# Tuning a minibinder against a DUF4288 protein

The target is a DUF4288 domain-containing protein from Bacteroidota. Its binding site combines hydrophobic side chains on β-strands with polar and charged neighbors, and extends onto loops and helices.

Target sequence: MNWFLAKIVYRIVCGDGEHTAQFDEQLRLVQAADENEAFDKAKAIGEQEQEMFLNQQQKLVTWQFVNVCELYKISALIDGAELYSRIQETDNAGSYIELVNKKAAHIKAASTHKYLQLL

Starting binder, 66 residues: RERRLDENAEEIFEEIVDRLEEAGPGPVPVAIEERSDGTVSFTFLVEDPESRRIFRRIYADVFFPQ

Backbone model:
């Protein structure tokens, strides 16, 4: 048995969908013997957790499962292991760094105070 | 395009956080990011199905108020 990190995607739709498209991307841990089994389990989770309900304004809101789009095998839990990596471009390096430092400060403050954690 | 989303992403985020604290699922890892194209990304790491159900209802009320 091996651990896998699967990315599951939902589209959030309200009423007729006449709004900005919104997607909920989730990373989920799945235990399986191999990649094929892990993908099938992740897809089943996505399908099982689809949901429809009425919000307070009586509009029908749906989390509609789209698919599983990423699957990564976790070979071992090693101190410092890289579980996920993304290279991205930005038009403003200074603003990116400032945001990163803000998030770091929130993490430090949360560990000394009982607030919601930042990622 | 909503005024709240364009002008006050932090206020929307804080409203969701306040409702989550009131609903009582406990501390939830959260983040907010405004991207260069003007879109806003919210991250909420919800560990269990019941807390996920609560989050979705709060989200739906805050983002689709009309």

All structures and changes in binding described here come from computation, and none from laboratory measurement.

The starting binder relies mainly on its second helix and the following loop. Its Tyr59, Ala60 and Phe64 cover a patch that includes target Ile12, Phe53, Val61 and Trp63, while its Arg56 and Arg57 pair with target Glu51. This design is the first running best.

## Arg4 to Asp and Leu5 to Phe

Replacing binder Arg4 with Asp and Leu5 with Phe leaves predicted affinity about the same. Neither position holds a steady target contact before or after, which may explain why a reversed charge and an added ring matter little, although the pose shifts. Neither is kept.

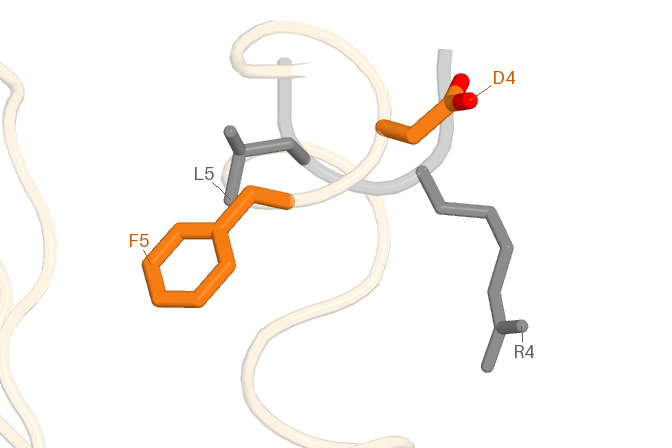
Arg4 to Asp and Leu5 to Phe, with old side chains gray and new ones orange; target residues, otherwise blue, are too distant to appear. These views use one predicted model apiece and draw its polar contacts as dashes; the discussion ignores those that don't recur across predictions.

## Glu21 to Ala

Binder Glu21 to Ala is computed to be neutral and is set aside. The pose moves, but neither side chain at this first-helix position engages the target consistently, so the carboxylate seems dispensable.

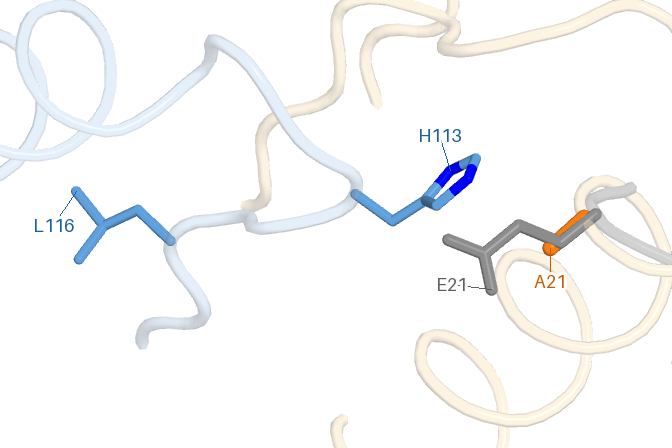
Glu21 to Ala, with target His113 and Leu116.

## Arg57 to Tyr and Ala60 to Phe

With binder Arg57 changed to Tyr and Ala60 to Phe, predicted affinity is far lower, and the mutant is dropped. Arg57 normally pairs with target Glu51 and lies against Phe53, while binder Ala60 fits against target Phe53 and Val61. No reliable pose emerges for the mutant. Lost charge, crowding or both could be responsible.

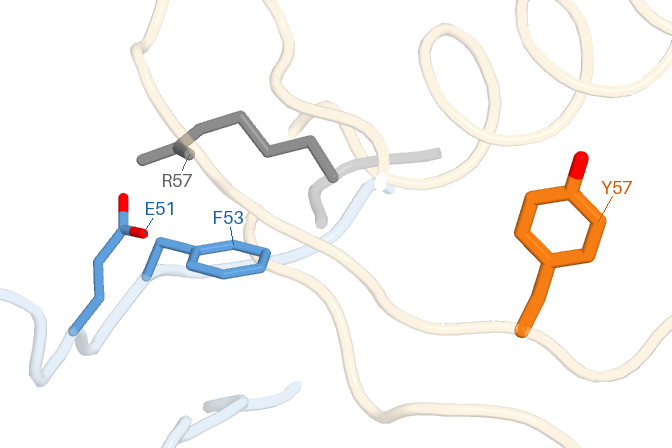
Arg57 to Tyr, overlaid on the earlier pose, with target Glu51 and Phe53.

## Glu34 to Arg and Tyr59 to His

Binder Glu34 to Arg with Tyr59 to His is computed to be strongly unfavorable. Glu34 has no steady partner, whereas Tyr59 rests on target Ile12, Gln22 and Trp63 and hydrogen-bonds to Gln22. Losing tyrosine is the likelier cause, though this mutant cannot separate the two and has no dependable pose. The starting design stays.

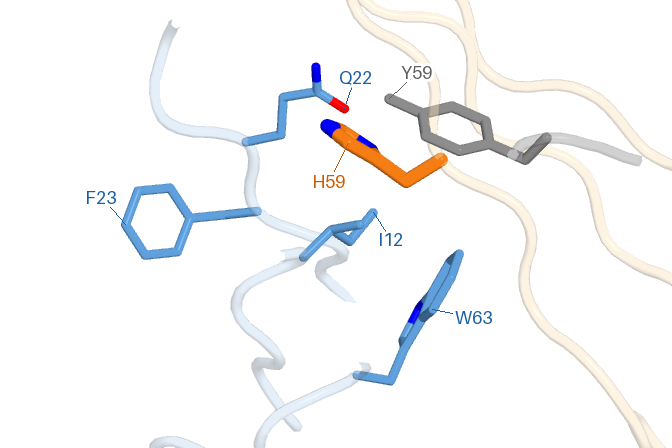
Tyr59 to His, overlaid on the earlier pose, with target Ile12, Gln22 and Trp63.

## Pro29 to Arg

Changing binder Pro29 to Arg makes little difference to predicted affinity. The proline, in the first strand, has no persistent contact, and arginine only grazes target Leu116, whose side chain offers no charge to pair with. Proline stays.

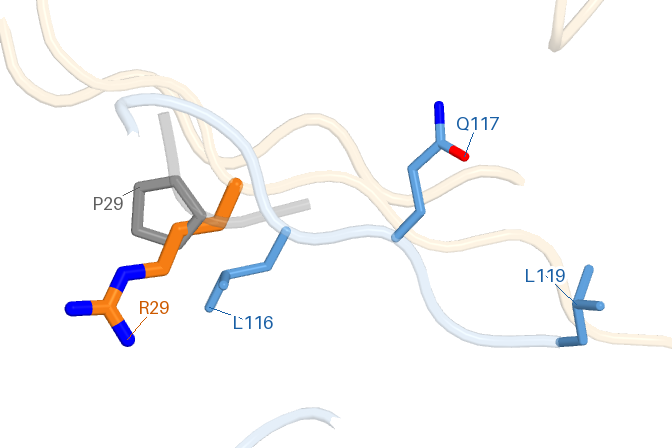
Pro29 to Arg, with target Leu116, Gln117 and Leu119.

## Glu21 to Gln

Binder Glu21 to Gln leaves predicted affinity essentially unchanged. In a shifted pose, the previously unengaged position brushes target Lys114 and Tyr115, and binder Pro27 settles against that lysine. These contacts apparently add little, and the replacement is not kept.

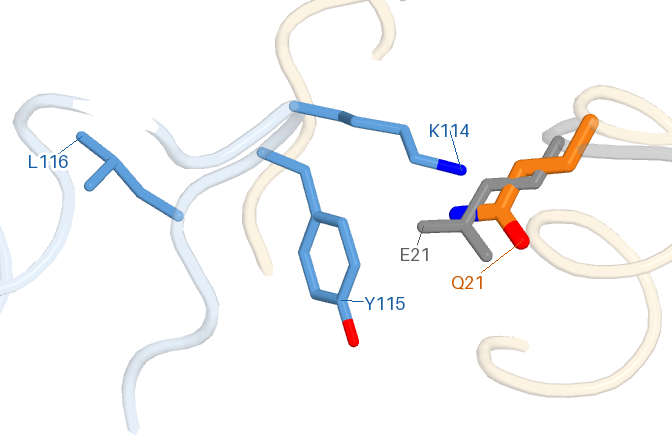
Glu21 to Gln, with target Lys114, Tyr115 and Leu116.

## Pro65 to Asp

In the binder's tail, Pro65 to Asp is computed to be neutral. A glancing contact with target Gln57 becomes a hydrogen bond, and binder Ile32 meets target Leu118. Polar groups give up water to bond with each other, which may cancel the gain. The running best stands.

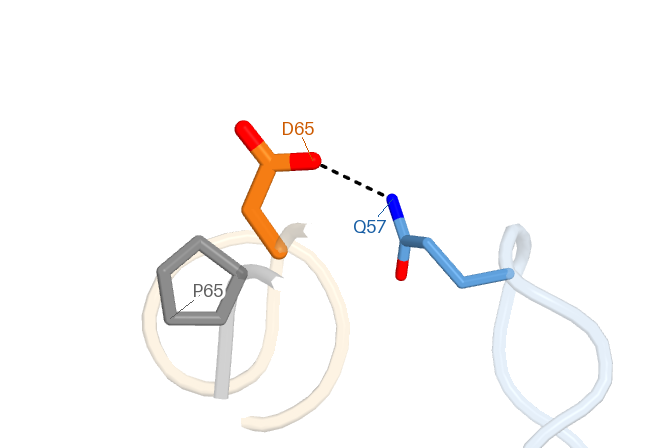
Pro65 to Asp, with target Gln57.

## Ala60 to Ile

Binder Ala60 to Ile gives much lower predicted affinity and is discarded. Alanine's methyl group sits against target Phe53 and Val61, and its backbone hydrogen-bonds to target Asn55. The mutant cannot be placed with confidence. Together with the earlier mutant carrying Phe here, this suggests room for only a small side chain.

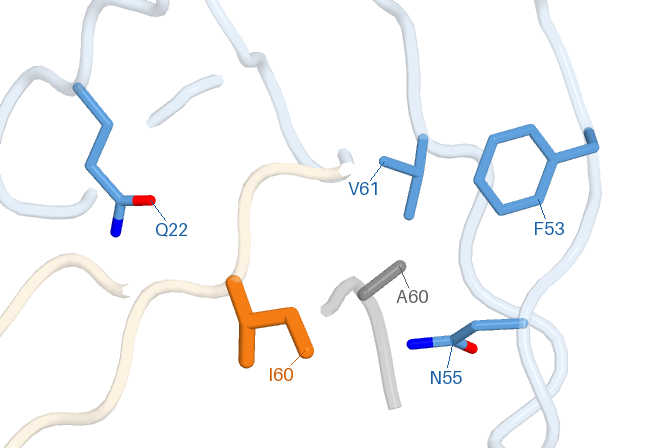
Ala60 to Ile, overlaid on the earlier pose, with target Phe53, Asn55 and Val61.

## Arg35 to Glu and Phe63 to Val

When binder Arg35 becomes Glu and Phe63 becomes Val, predicted affinity is higher, making this mutant the running best. Strand position 35, previously unengaged, now lightly touches target Leu99 and Lys103, and a negative charge may suit that lysine better. Helix position 63 skims target Gln22 with either side chain.

The pose also shifts: binder Glu2 gains packing against target His19 and hydrogen bonds to Thr20, while binder Phe64 loses contact with target Val61. Neither replacement can be credited alone.

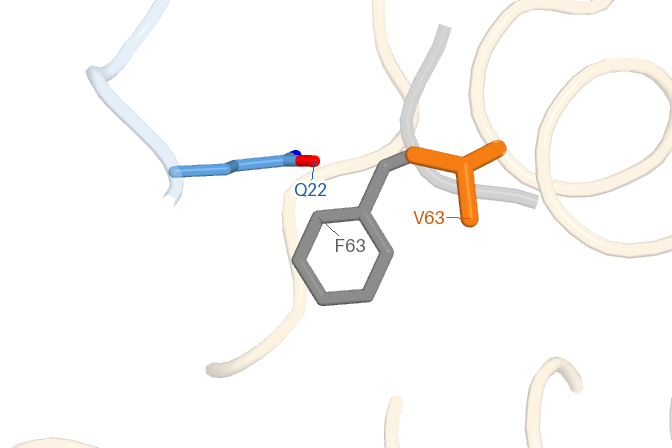
Phe63 to Val, with target Gln22.

## Tyr59 to His

On its own, binder Tyr59 to His sharply lowers predicted affinity and is rejected. No trustworthy pose remains. Histidine is smaller and more polar than tyrosine, and probably cannot both cover target Ile12 and Trp63 and hydrogen-bond to target Gln22.

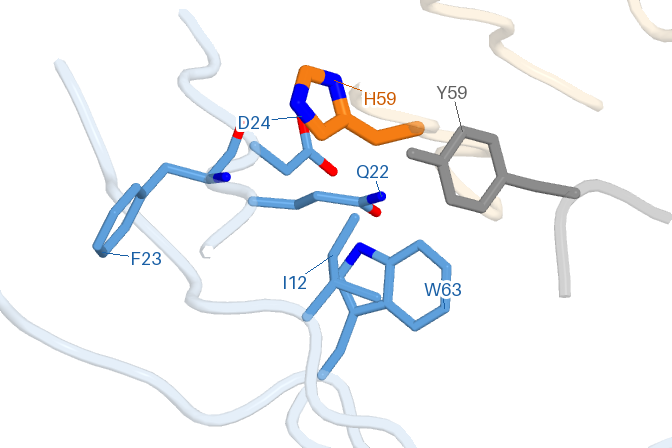
Tyr59 to His, overlaid on the earlier pose, with target Ile12, Gln22, Asp24 and Trp63.

## Ala31 to Val

Binder Ala31 to Val has no clear effect on predicted affinity. This strand position trades a marginal contact with target His106 for one with Gln117, so the extra carbons seem to find little to pack against. Alanine stays.

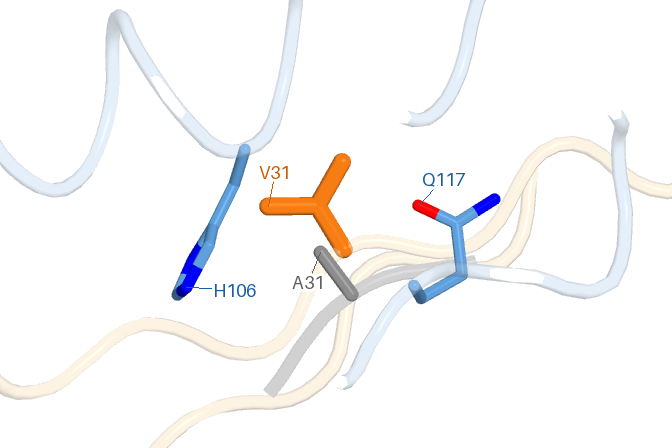
Ala31 to Val, with target His106 and Gln117.

## Pro27 to Val

Binder Pro27 to Val is computed to be favorable and joins the running best. Neither residue contacts the target steadily. Elsewhere, binder Arg56 loses its packing against target Glu51, and binder Ala60 loses its backbone hydrogen bond to target Asn55. The contacts do not explain the gain, though valine's preference for strands might contribute.

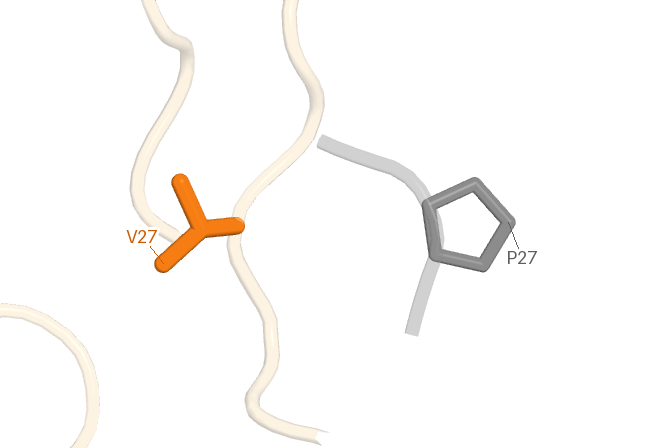
Pro27 to Val, with the old binder overlaid on the new pose and no target residue in range.

## Pro25 to Ala and Tyr59 to His

Combining binder Pro25 to Ala with Tyr59 to His makes predicted affinity far lower. The pose becomes uncertain, and neither is kept. Loop residue Pro25 has no steady contact to lose, so the likely cause is again the loss of tyrosine's fit against target Ile12, Trp63 and Gln22.

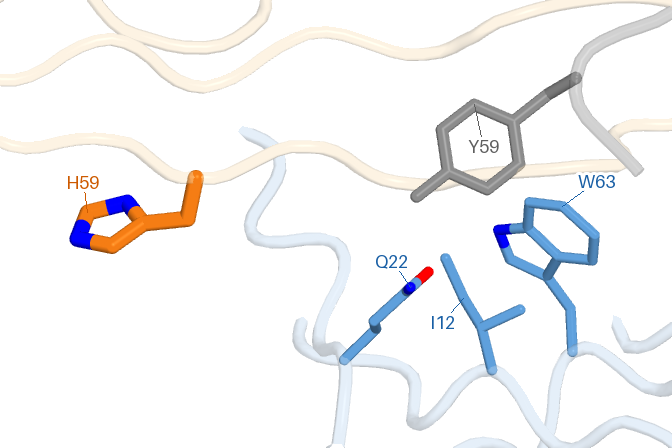
Tyr59 to His, overlaid on the earlier pose, with target Ile12, Gln22 and Trp63.

## Arg4 to Ser and Arg19 to Ala

Binder Arg4 to Ser with Arg19 to Ala is computed to be highly unfavorable and is dropped. In the running best, Arg4 hydrogen-bonds to target Thr20, and binder Arg19 just reaches target Gln56. The mutant has no reliable pose. Position 4 tolerated Asp when it lacked a contact, so its role may have grown, but the loss of Arg19 could also be responsible.

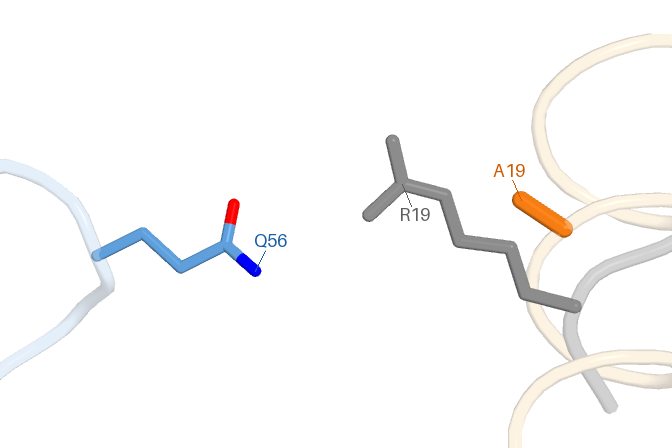
Arg19 to Ala, overlaid on the earlier pose, with target Gln56.

## Arg52 to Ser

With binder Arg52 replaced by Ser, predicted affinity falls steeply, so arginine stays. This second-helix residue pairs with target Glu49 in the starting design but now only grazes target Gln26, and the mutant cannot be confidently placed. So faint a contact does not explain the loss; longer-range charge effects or helix stability may matter.

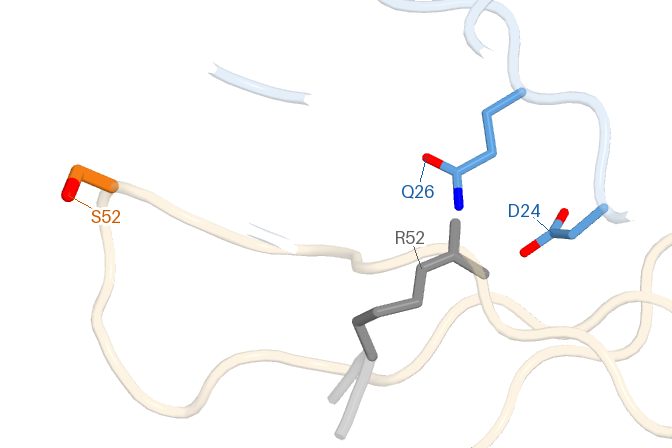
Arg52 to Ser, overlaid on the earlier pose, with target Asp24 and Gln26.

## Val28 to Ile and Ser36 to Pro

Binder Val28 to Ile with Ser36 to Pro leaves predicted affinity level, and neither is adopted. Both positions lack steady target contacts before and after. Binder Ala9, Glu10 and Val30 gain contacts with target Leu119, Gln117 and Leu116, respectively, to no evident benefit.

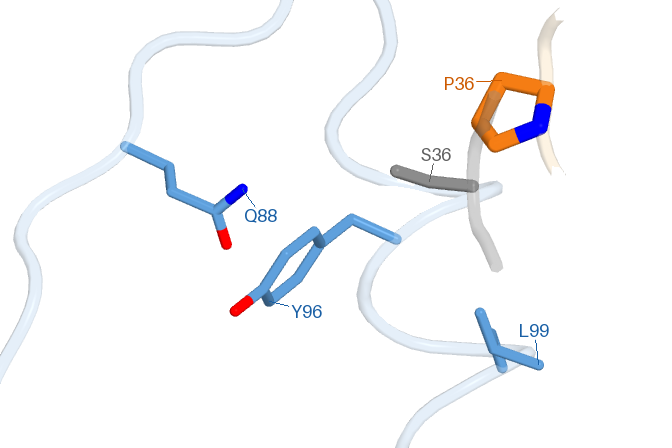
Ser36 to Pro, with target Gln88, Tyr96 and Leu99.

## Glu2 to Ile

Binder Glu2 to Ile is computed to be neutral and is not retained. The position loses its packing against target His19, while binder Glu10 and Val30 gain contacts with the target's C-terminal tail. These changes may offset each other, or each may count for little.

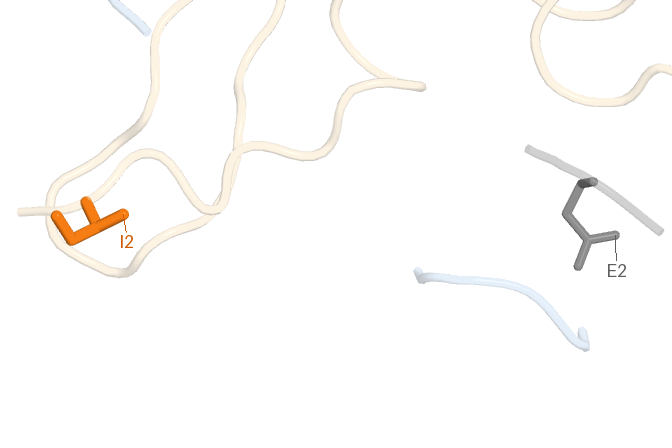
Glu2 to Ile, with the old binder overlaid on the new pose and no target residue in range.

## Glu10 to Met

Replacing binder Glu10 with Met yields about the same predicted affinity. Glutamate lies against target Leu116, whereas the more hydrophobic methionine meets target Tyr115, Gln117 and Leu119. Binder Val30 and Ile32 also form backbone hydrogen bonds with target Leu116. Extra contact with this tail again seems to add little, and glutamate stays.

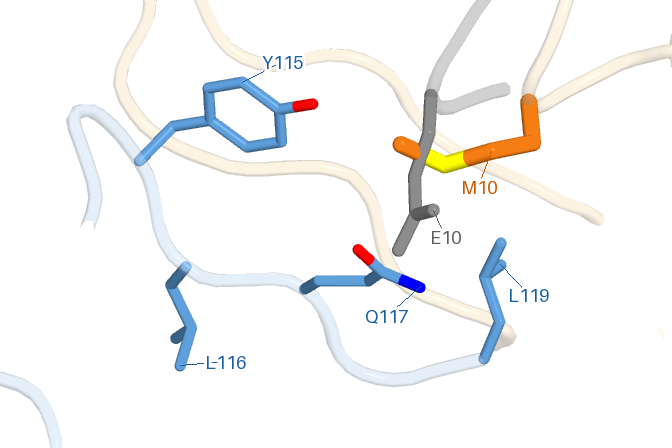
Glu10 to Met, with target Tyr115, Leu116, Gln117 and Leu119.

## What this target wants from a binder

The overall best design carries Pro27 to Val, Arg35 to Glu and Phe63 to Val. Its predicted affinity is far higher than the starting design's, and its interface is modelled with confidence.

Final binder: RERRLDENAEEIFEEIVDRLEEAGPGVVPVAIEEESDGTVSFTFLVEDPESRRIFRRIYADVVFPQ

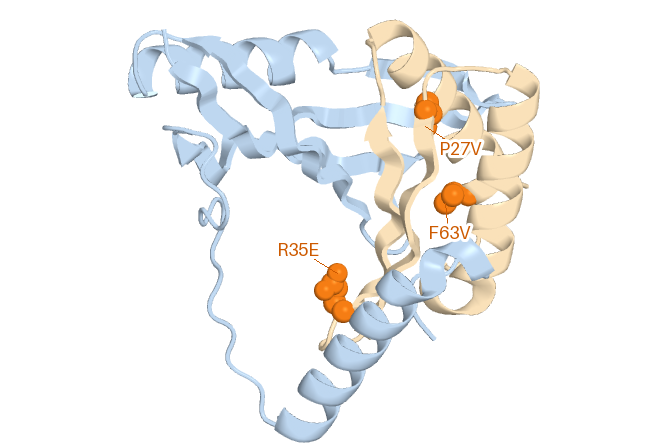
The final complex, with the target pale blue, the binder pale orange and the replaced side chains as orange spheres.

The predictions favor an interface centered on the binder's second helix. Position 59 suits tyrosine, which covers target Ile12 and Trp63 and hydrogen-bonds to Gln22. Binder position 60 suits a small residue against target Phe53 and Val61, and arginine is preferred over serine at binder position 52.

The modelled interface also uses positive charges at binder positions 56 and 57 for target Glu51, an acid at 33 for target Lys103, and an aromatic ring at 64 for target Ile12, Cys14 and His19, though none is tested alone. Outside this core, the predictions favor binder Val27, Glu35 together with Val63, and keeping Arg4 and Arg19.

They argue against histidine at binder position 59 and bulk at 60, and show little return from adding further contacts with the target's C-terminal tail.